Nanobody variants against a bacterial kinase

Target, a bacterial kinase: MELILFIGLQASGKSRFFRERFADTHVLVSKDLWPHARRKEARQRRLVTEALMAGRSVVVDNTHPDCEQRSPLITLGHELGARVTGFYFESRLEDCLARNARREGRARVPEVALYATVKRLARPRREEGFDSLYHVRWATEGGFIVEDWKEDTDDGR

Starting nanobody (VHH), numbered sequentially along the chain: EVQLVESGGGLVQPGGSLRLSCTTSTSILSFDLMGWYRQAPGKQRELVASISRKGRTNYADSMKGRFTISRDNARNTVFLEMNNLTTEDTAVYYCNAALLLPGDGIEFYWGQGTQVTVSS

Here is the predicted structure of the unmutated complex.
């Protein structure tokens, strides 16, 4: 049983990656599904709790830009007996802005949201409590490339 | 104050059976979810079985139909029947309950645990 956190800017491929890799095996939890909810964080925690206690694996498909956003979910996952996995989606601002501009209707977000998120976006670290971390990027011919996470170890002496 | 008290753990030989009990200080129907978890030395805690307020049950795949969760609402007790035990089942077993509060709040309650040791 696992709890998966997606990490990355809007329009980085998170929702498509979910549909291709996890839709048949994992419950989707996303604040984007409740645009009118007053307490989206509490609802997210409630739905993750219900799924994990029922023995279901979960994907949380949101941006999770920093430790403050990630830590409550990591703690919850471990408390309820899940392995916690992070997928960091390559989040080059220019690429995400271009993809977002091509989105239609409800899927397109204001550009200020991408600028605000990129300012907070920090690379995840295993010390946050992830049992596994992966890096996800678009493949040149389509689809996704998934690689083992490489921690920054330069300058760390 | 909500209290969960486990009992029924002990030493058993491989192939043996045990029944764990979790008694609550309040009605078990006041909780939205109850379950059994276990933690072996050096391992992460894992879900064993759960039961919802409406009585729907779930089991971790690794239990392979050997374990059964049930309840007695009149006695405020949740049970775990464990059959065909192996040394891999050696762990501390915890009772857990979740209460979903108005305004999207959640309260968790954990018992102190009961030791199950499967050894020849």
């Amino acid at each position: 049983m696992e709890l998966i956190l997606f990490i990355g800017l809007q329009a980085s491929g998170k929702s498509r990656f979910f549909r291709e890799r996890f839709a048949d095996t994992h419950v989707l939890v996303s604040k984007d599904l409740w645009p009118h909810a007053r307490r989206k964080e509490a609802r997210q925690r409630r739905l993750v709790t219900e799924a994990l206690m029922a023995g279901r694996s979960v994907v949380v498909d949101n941006t999770h830009p920093d430790c403050e956003q990630r830590s409550p979910l990591i703690t919850l996952g471990h408390e309820l007996g899940a392995r916690v996995t992070g997928f960091y989606f390559e989040s080059r601002l220019e690429d995400c802005l271009a993809r977002n501009a091509r989105r239609e209707g409800r899927a397109r977000v204001p550009e200020v949201a991408l600028y605000a998120t990129v300012k907070r976006l920090a690379r995840p670290r295993r010390e946050e409590g992830f049992d596994s971390l992966y890096h996800v990027r678009w493949a040149t011919e389509g689809g996704f490339i998934v690689e083992d996470w490489k921690e920054d170890t330069d300058d760390g002496r | 104050e909500v209290q969960l008290v486990e009992s029924g753990g002990g030493l058993v030989q491989p192939g043996g059976s045990l029944r764990l009990s979790c008694t609550t200080s309040t009605s078990i129907l006041s909780f939205d979810l109850m379950g059994w978890y276990r933690q072996a030395p050096g391992k992460q805690r894992e879900l064993v079985a759960s039961i919802s307020r409406k009585g729907r049950t779930n089991y971790a795949d690794s239990m392979k139909g050997r374990f059964t969760i049930s309840r007695d609402n009149a006695r405020n007790t949740v049970f775990l029947e464990m059959n065909n035990l192996t040394t891999e089942d050696t762990a501390v077993y915890y009772c857990n309950a979740a209460l979903l509060l108005p305004g999207d709040g959640i309260e968790f309650y954990w018992g102190q645990g009961t030791q199950v040791t499967v050894s020849s």

All structures and binding outcomes below are computational predictions, and none has been measured.

1. A98->M changed a binder CDR3 alanine that rested against target M53. The change was predicted to decrease affinity, so the starting design stayed the current lead. No reliable bound structure emerged. There may be too little room beside M53 for a side chain as long as methionine.

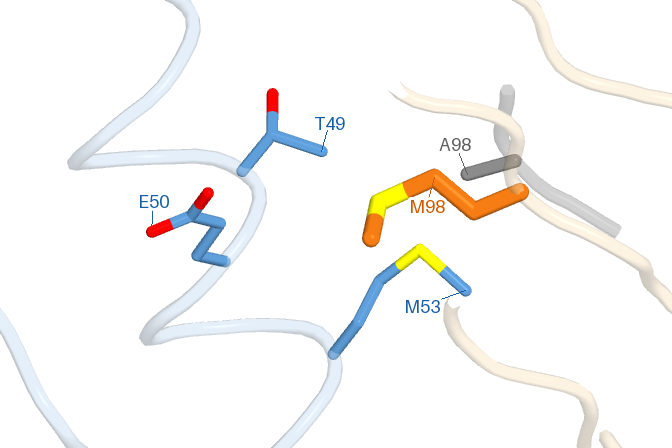
A98->M near target T49, E50 and M53, with the old side chain in gray, the new one in orange and target residues in blue. Here and below, any dashes link polar atoms that lie close in one sampled model; only those that persist from model to model count as bonds in the text.

2. D104->W replaced a CDR3 aspartate that lay against target A42 and R43 and formed a salt bridge with target R46. Honestly, the mutant looked like a large step backward in the predictions. Its placement on the target was uncertain. Tryptophan probably failed to replace the negative charge that suits this arginine-rich stretch of helix.

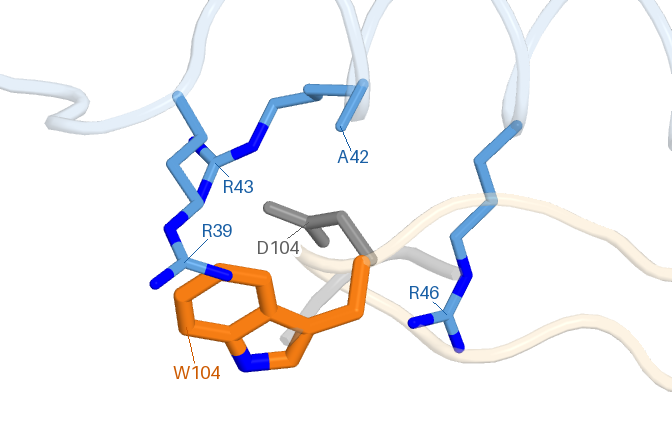
D104->W laid onto the earlier design's pose, near target R39, A42, R43 and R46.

3. N58->K altered a CDR2 asparagine that touched target A54 and hydrogen-bonded to its backbone. With lysine swapped in, the nanobody ended up a weaker predicted binder. The model could not place it with confidence. A short amide may fit the end of this target helix better than a long, charged side chain.

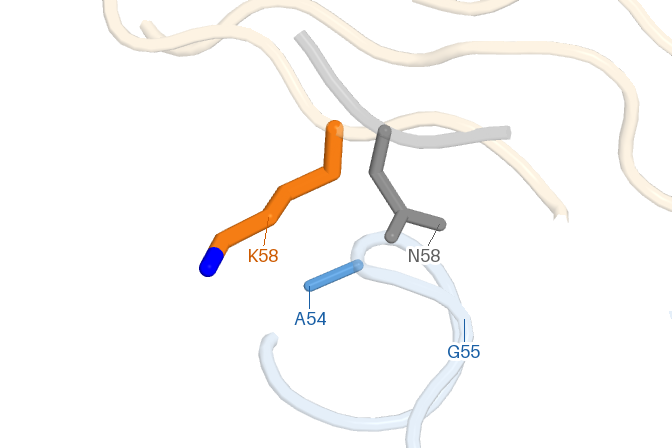
N58->K beside target A54 and G55.

4. I106->E changed a CDR3 isoleucine that sat against R45 and T49 of the target. The predicted effect on affinity was strongly detrimental. No dependable pose was found. Although arginines lie nearby, this position seems to need nonpolar bulk against the helix more than it needs an opposite charge.

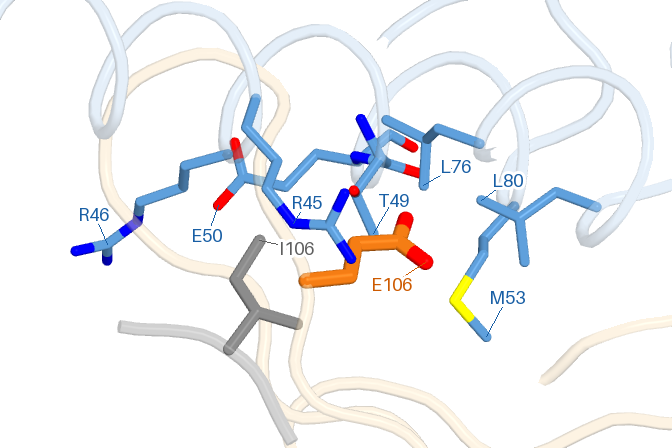
I106->E laid onto the earlier design's pose, with target R45, R46, T49 and E50 among the residues drawn.

5. F108->D replaced a CDR3 phenylalanine nestled among target T49, M53, L76 and L80. Seemingly, the mutant's affinity was far lower than the current lead's, as modelled. Its binding mode was unresolved. Burying a small, charged group in this largely hydrophobic patch between helices would probably be costly.

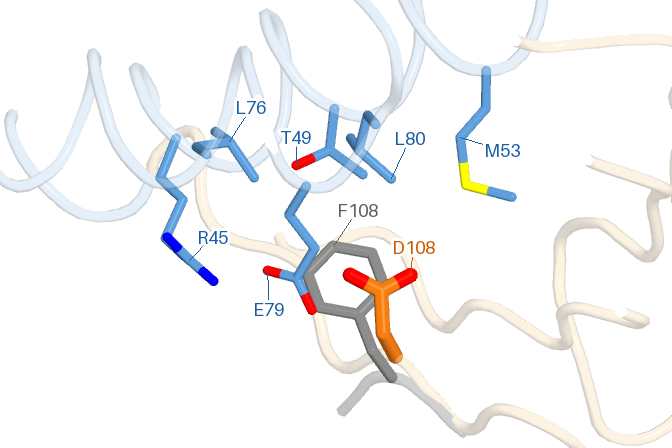
F108->D laid onto the earlier design's pose, near target T49, M53, L76 and L80.

6. G103->W added a side chain to a CDR3 glycine whose backbone hydrogen-bonded to R39, in a target loop. The predicted complex was likely no different in tightness from that of the current lead, and the change was not kept. Tryptophan leaned on R39 and the hydrogen bond was gone, so the gain and loss may have cancelled.

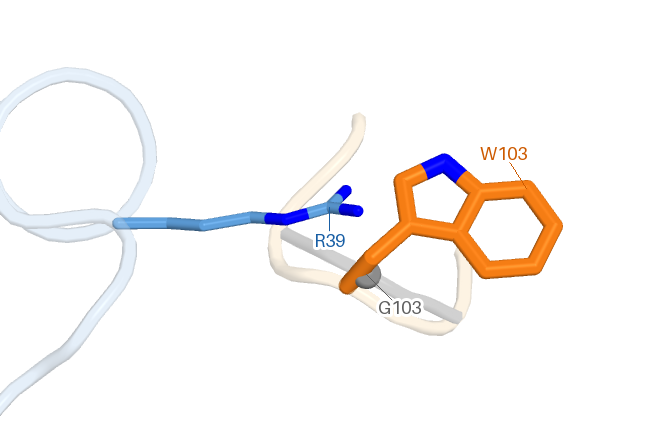
G103->W beside target R39.

7. D104->V returned to the binder aspartate that touched target A42 and R43 and paired with target R46. This change greatly decreased the computed affinity. Again there was no trustworthy bound structure. Since small and large uncharged replacements both fared badly, the missing carboxylate was a likelier cause than size.

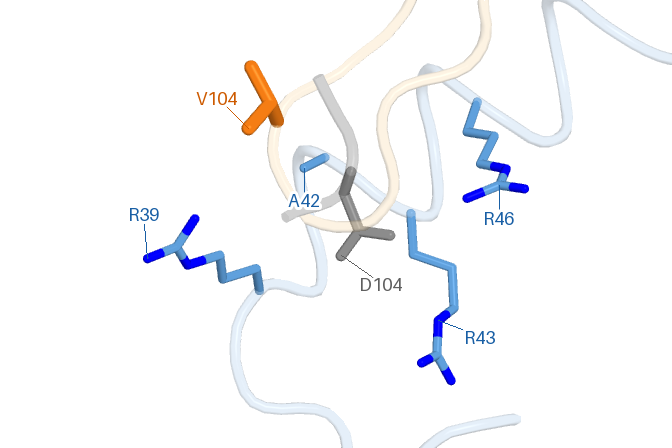
D104->V laid onto the earlier design's pose, near target R39, A42, R43 and R46.

8. L33->M changed a CDR1 leucine in contact with target M53. The mutant looked like an improvement in the predictions and became the current lead. Methionine kept the contact with M53. Elsewhere, binder Q44 traded its hydrogen bond to the target's A82 backbone for one to D131, and binder D104 settled against target R46. A flexible, unbranched side chain may fit M53 more comfortably, though the contacts do not establish this.

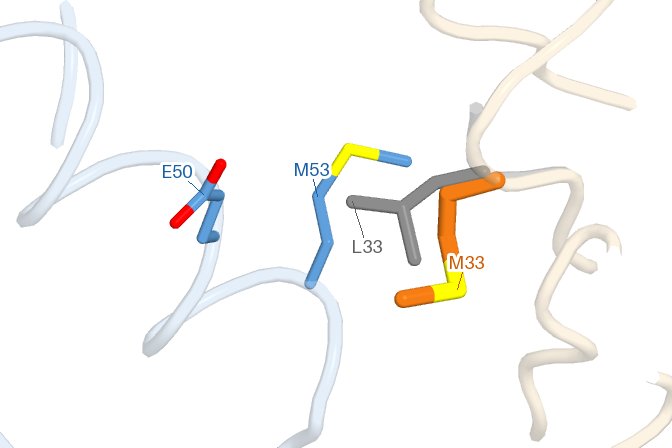
L33->M next to target E50 and M53.

9. F108->N replaced the binder ring that, in the current lead, touched target T49, L76 and L80. Swapping in asparagine gave a much weaker predicted binder. The new side chain only grazed T49, M53 and L80. Binder Q44 and R45 lost their hydrogen bonds to the target, while binder N58 regained its bond to the A54 backbone. Even without a charge, a small polar residue apparently left the hydrophobic patch poorly covered.

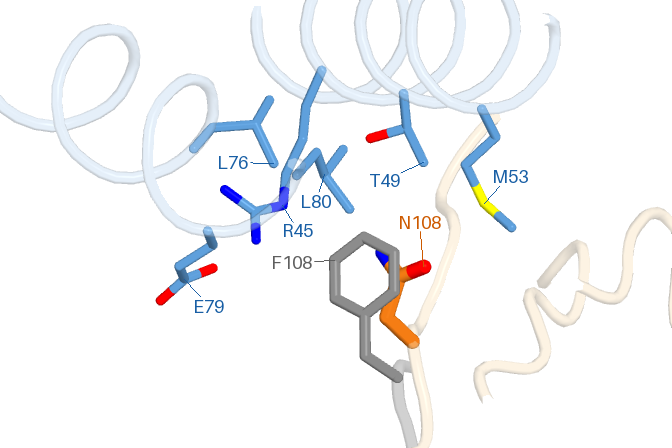
F108->N near target T49, M53, L76 and L80.

10. L100->D changed a CDR3 leucine that lay against target R46 and E50. No effect on affinity was expected from the model, and leucine was retained. Aspartate touched R46 and formed a salt bridge with it, but the E50 contact was lost. Binder D104 also drew away from target A42 and R43, and binder Q44 lost its bond to target D131. These losses may have offset the new charge pair.

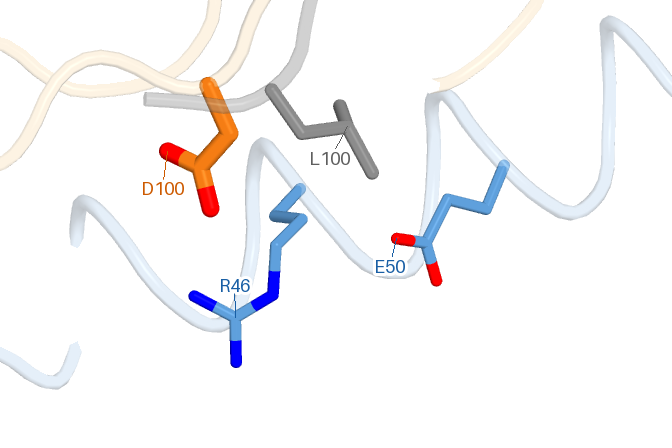
L100->D beside target R46 and E50.

11. N58->I replaced the CDR2 asparagine, which in the current lead touched target A54 without a hydrogen bond. The mutant's predicted affinity was seemingly lower than the lead's. Isoleucine still touched A54, so the contacts do not explain the drop. Asparagine's ability to bond to that backbone, seen in some other models, may be what both lysine and isoleucine failed to match.

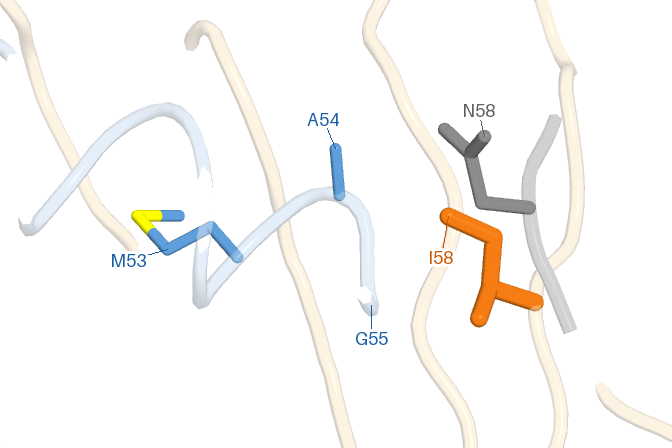
N58->I near target M53, A54 and G55.

12. F108->Y added a hydroxyl to the binder ring that contacted target T49, L76 and L80. The modelled complex was likely tighter, and this mutant, which also carried M33, became the current lead. Tyrosine lay against L76, E79 and L80 and hydrogen-bonded to E79, while binder W110 gained contact with L80. Covering the hydrophobic patch and reaching its polar rim may have outweighed the costs: binder R45 lost its bond to the E79 backbone, and binder D32 came near the like-charged target E50.

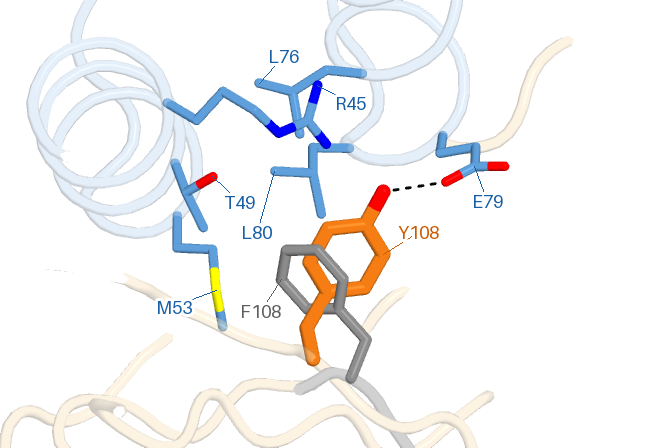
F108->Y near target T49, L76, E79 and L80.

13. I106->V shortened the CDR3 side chain that now rested on target R45, R46 and T49. This change sharply decreased predicted affinity. Valine kept R46 and T49 but no longer reached R45, and binder Y108 lost its packing against target E79 and L80. Together with the glutamate result, this suggested that position 106 needs both hydrophobic character and enough reach, perhaps also to steady the rest of CDR3.

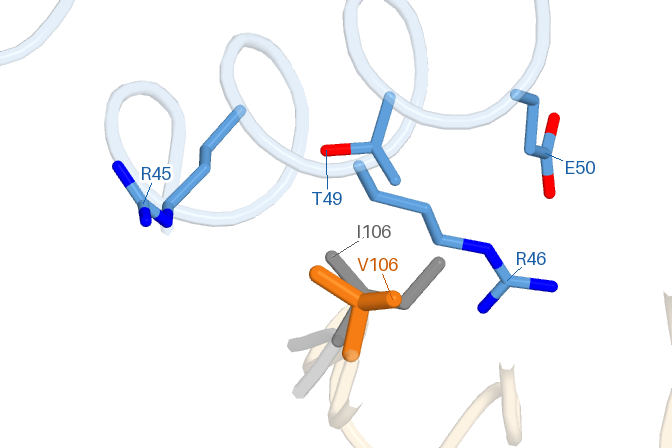
I106->V against target R45, R46, T49 and E50.

14. G105->E changed a CDR3 glycine that only brushed target A42 and R46. The mutant honestly looked like a major step backward in the model. Glutamate made no consistent contact with the target and the binder shifted, with its I106 leaving target R46 and its W110 leaving target L80. Glycine permits backbone angles that other residues disfavor, and the loop may need that freedom to present D104 and I106.

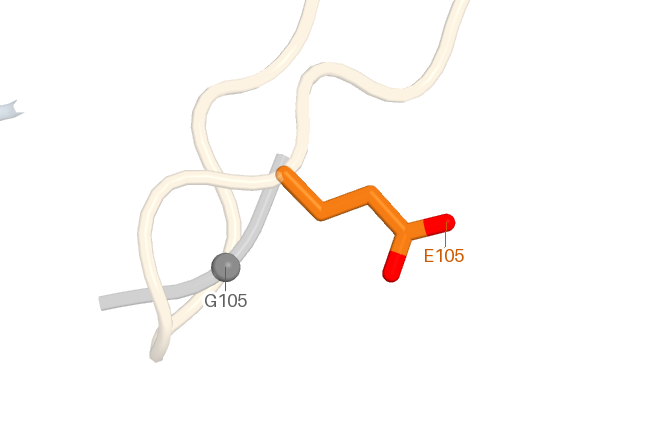
G105->E with the old binder laid onto the new pose, and no target residue close enough to be drawn.

15. S50->T altered a CDR2 serine that hydrogen-bonded to the backbone of target M53. With threonine in place, the nanobody ended up a weaker predicted binder. The hydrogen bond survived, and binder D32 even moved away from target E50, so the contacts offer no clear cause. The added methyl group may have crowded the site.

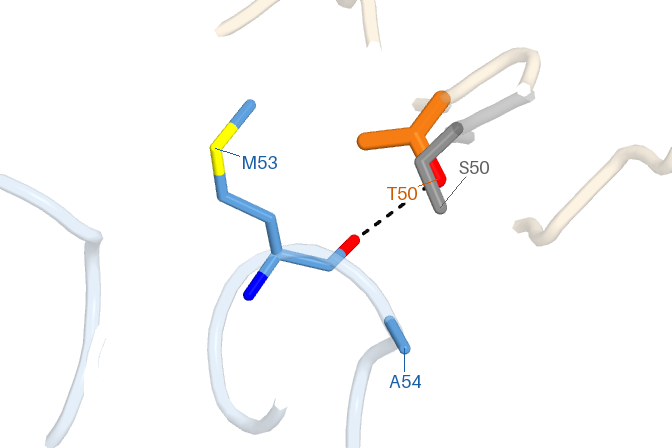
S50->T beside target M53 and A54.

16. S50->L replaced the same binder serine, whose hydroxyl bonded to the target's M53 backbone. The expected effect on affinity was severely detrimental. No convincing pose was obtained. Leucine is bulkier than threonine and has no hydroxyl, so it probably combined crowding with the loss of the hydrogen bond.

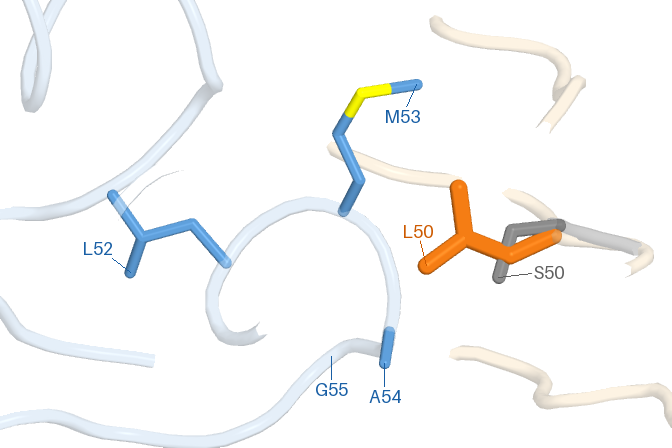
S50->L laid onto the earlier design's pose, near target L52, M53, A54 and G55.

17. G103->S changed the CDR3 glycine that by now made only slight contact with target R39 and A42. Its computed affinity appeared lower than the current lead's. Serine rested against R39, which does not account for the decline. Simple crowding seemed unlikely, because the much larger tryptophan had been tolerated here, though in an earlier lead.

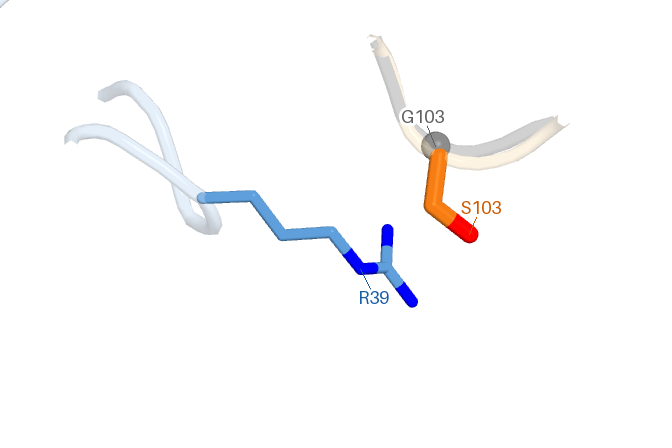
G103->S beside target R39.

18. Y108->L replaced the binder tyrosine that touched target L76, E79 and L80 and hydrogen-bonded to E79. The predicted complex was likely tighter than with the current lead, and leucine was kept. It sat against T49 and L80, while binder W110 now touched and hydrogen-bonded to E79, and binder M33 reached target E50. The patch apparently needed hydrophobic bulk but not a ring, and the more compact leucine may have let its neighbors settle closer.

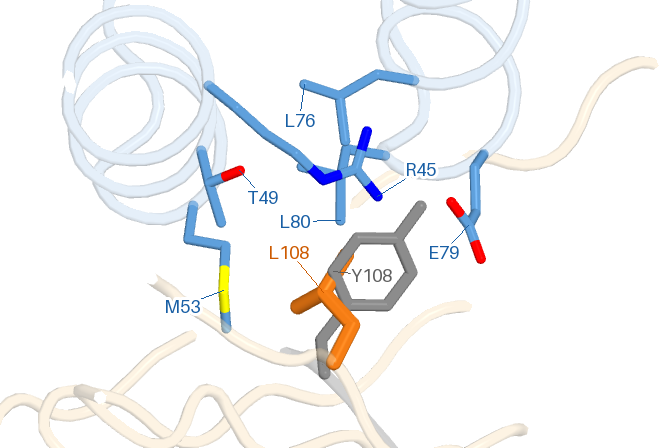
Y108->L near target T49, L76, E79 and L80.

The best design overall was mutant 18, carrying L33->M/F108->L relative to the start. It was predicted to bind far better than the starting nanobody, and its interface was modelled with confidence.

Final sequence: EVQLVESGGGLVQPGGSLRLSCTTSTSILSFDMMGWYRQAPGKQRELVASISRKGRTNYADSMKGRFTISRDNARNTVFLEMNNLTTEDTAVYYCNAALLLPGDGIELYWGQGTQVTVSS

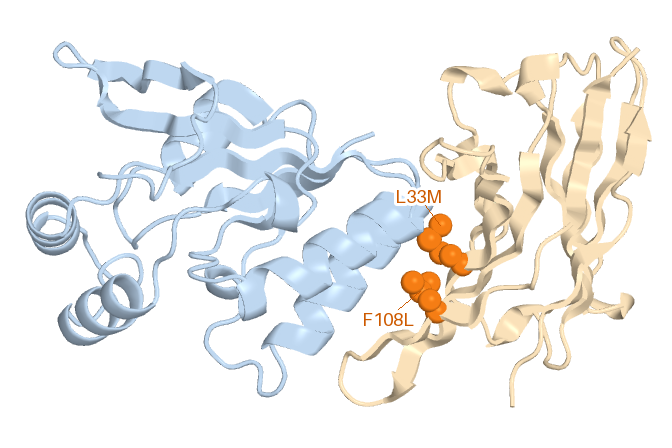
The final complex, with the target in pale blue, the binder in pale orange and side chains that differ from the start as orange spheres.

On this target, the predictions favor a binder that covers the largely hydrophobic surface around target T49, M53 and L80. Binder position 108 needs a sizeable hydrophobic side chain, with leucine best, then tyrosine, then phenylalanine; aspartate and asparagine should be avoided. Isoleucine is favored at 106, and methionine over leucine at 33. The binder's framework completes this surface, with Y37 on target L80 and W110 on target E79 and L80, although neither was varied.

At the polar edges, the predictions favor an aspartate at binder 104 to pair with target R43 and R46, whereas adding another at 100 brought no gain. They also favor serine at binder 50 and asparagine at 58, which bond to the target backbone at M53 and A54. Extra bulk at binder 50 or 98 is best avoided, as is glutamate at 105 or 106. Glycine is the safest choice at 105, despite its slight contact with the target, and nothing tried at 103 improved on glycine.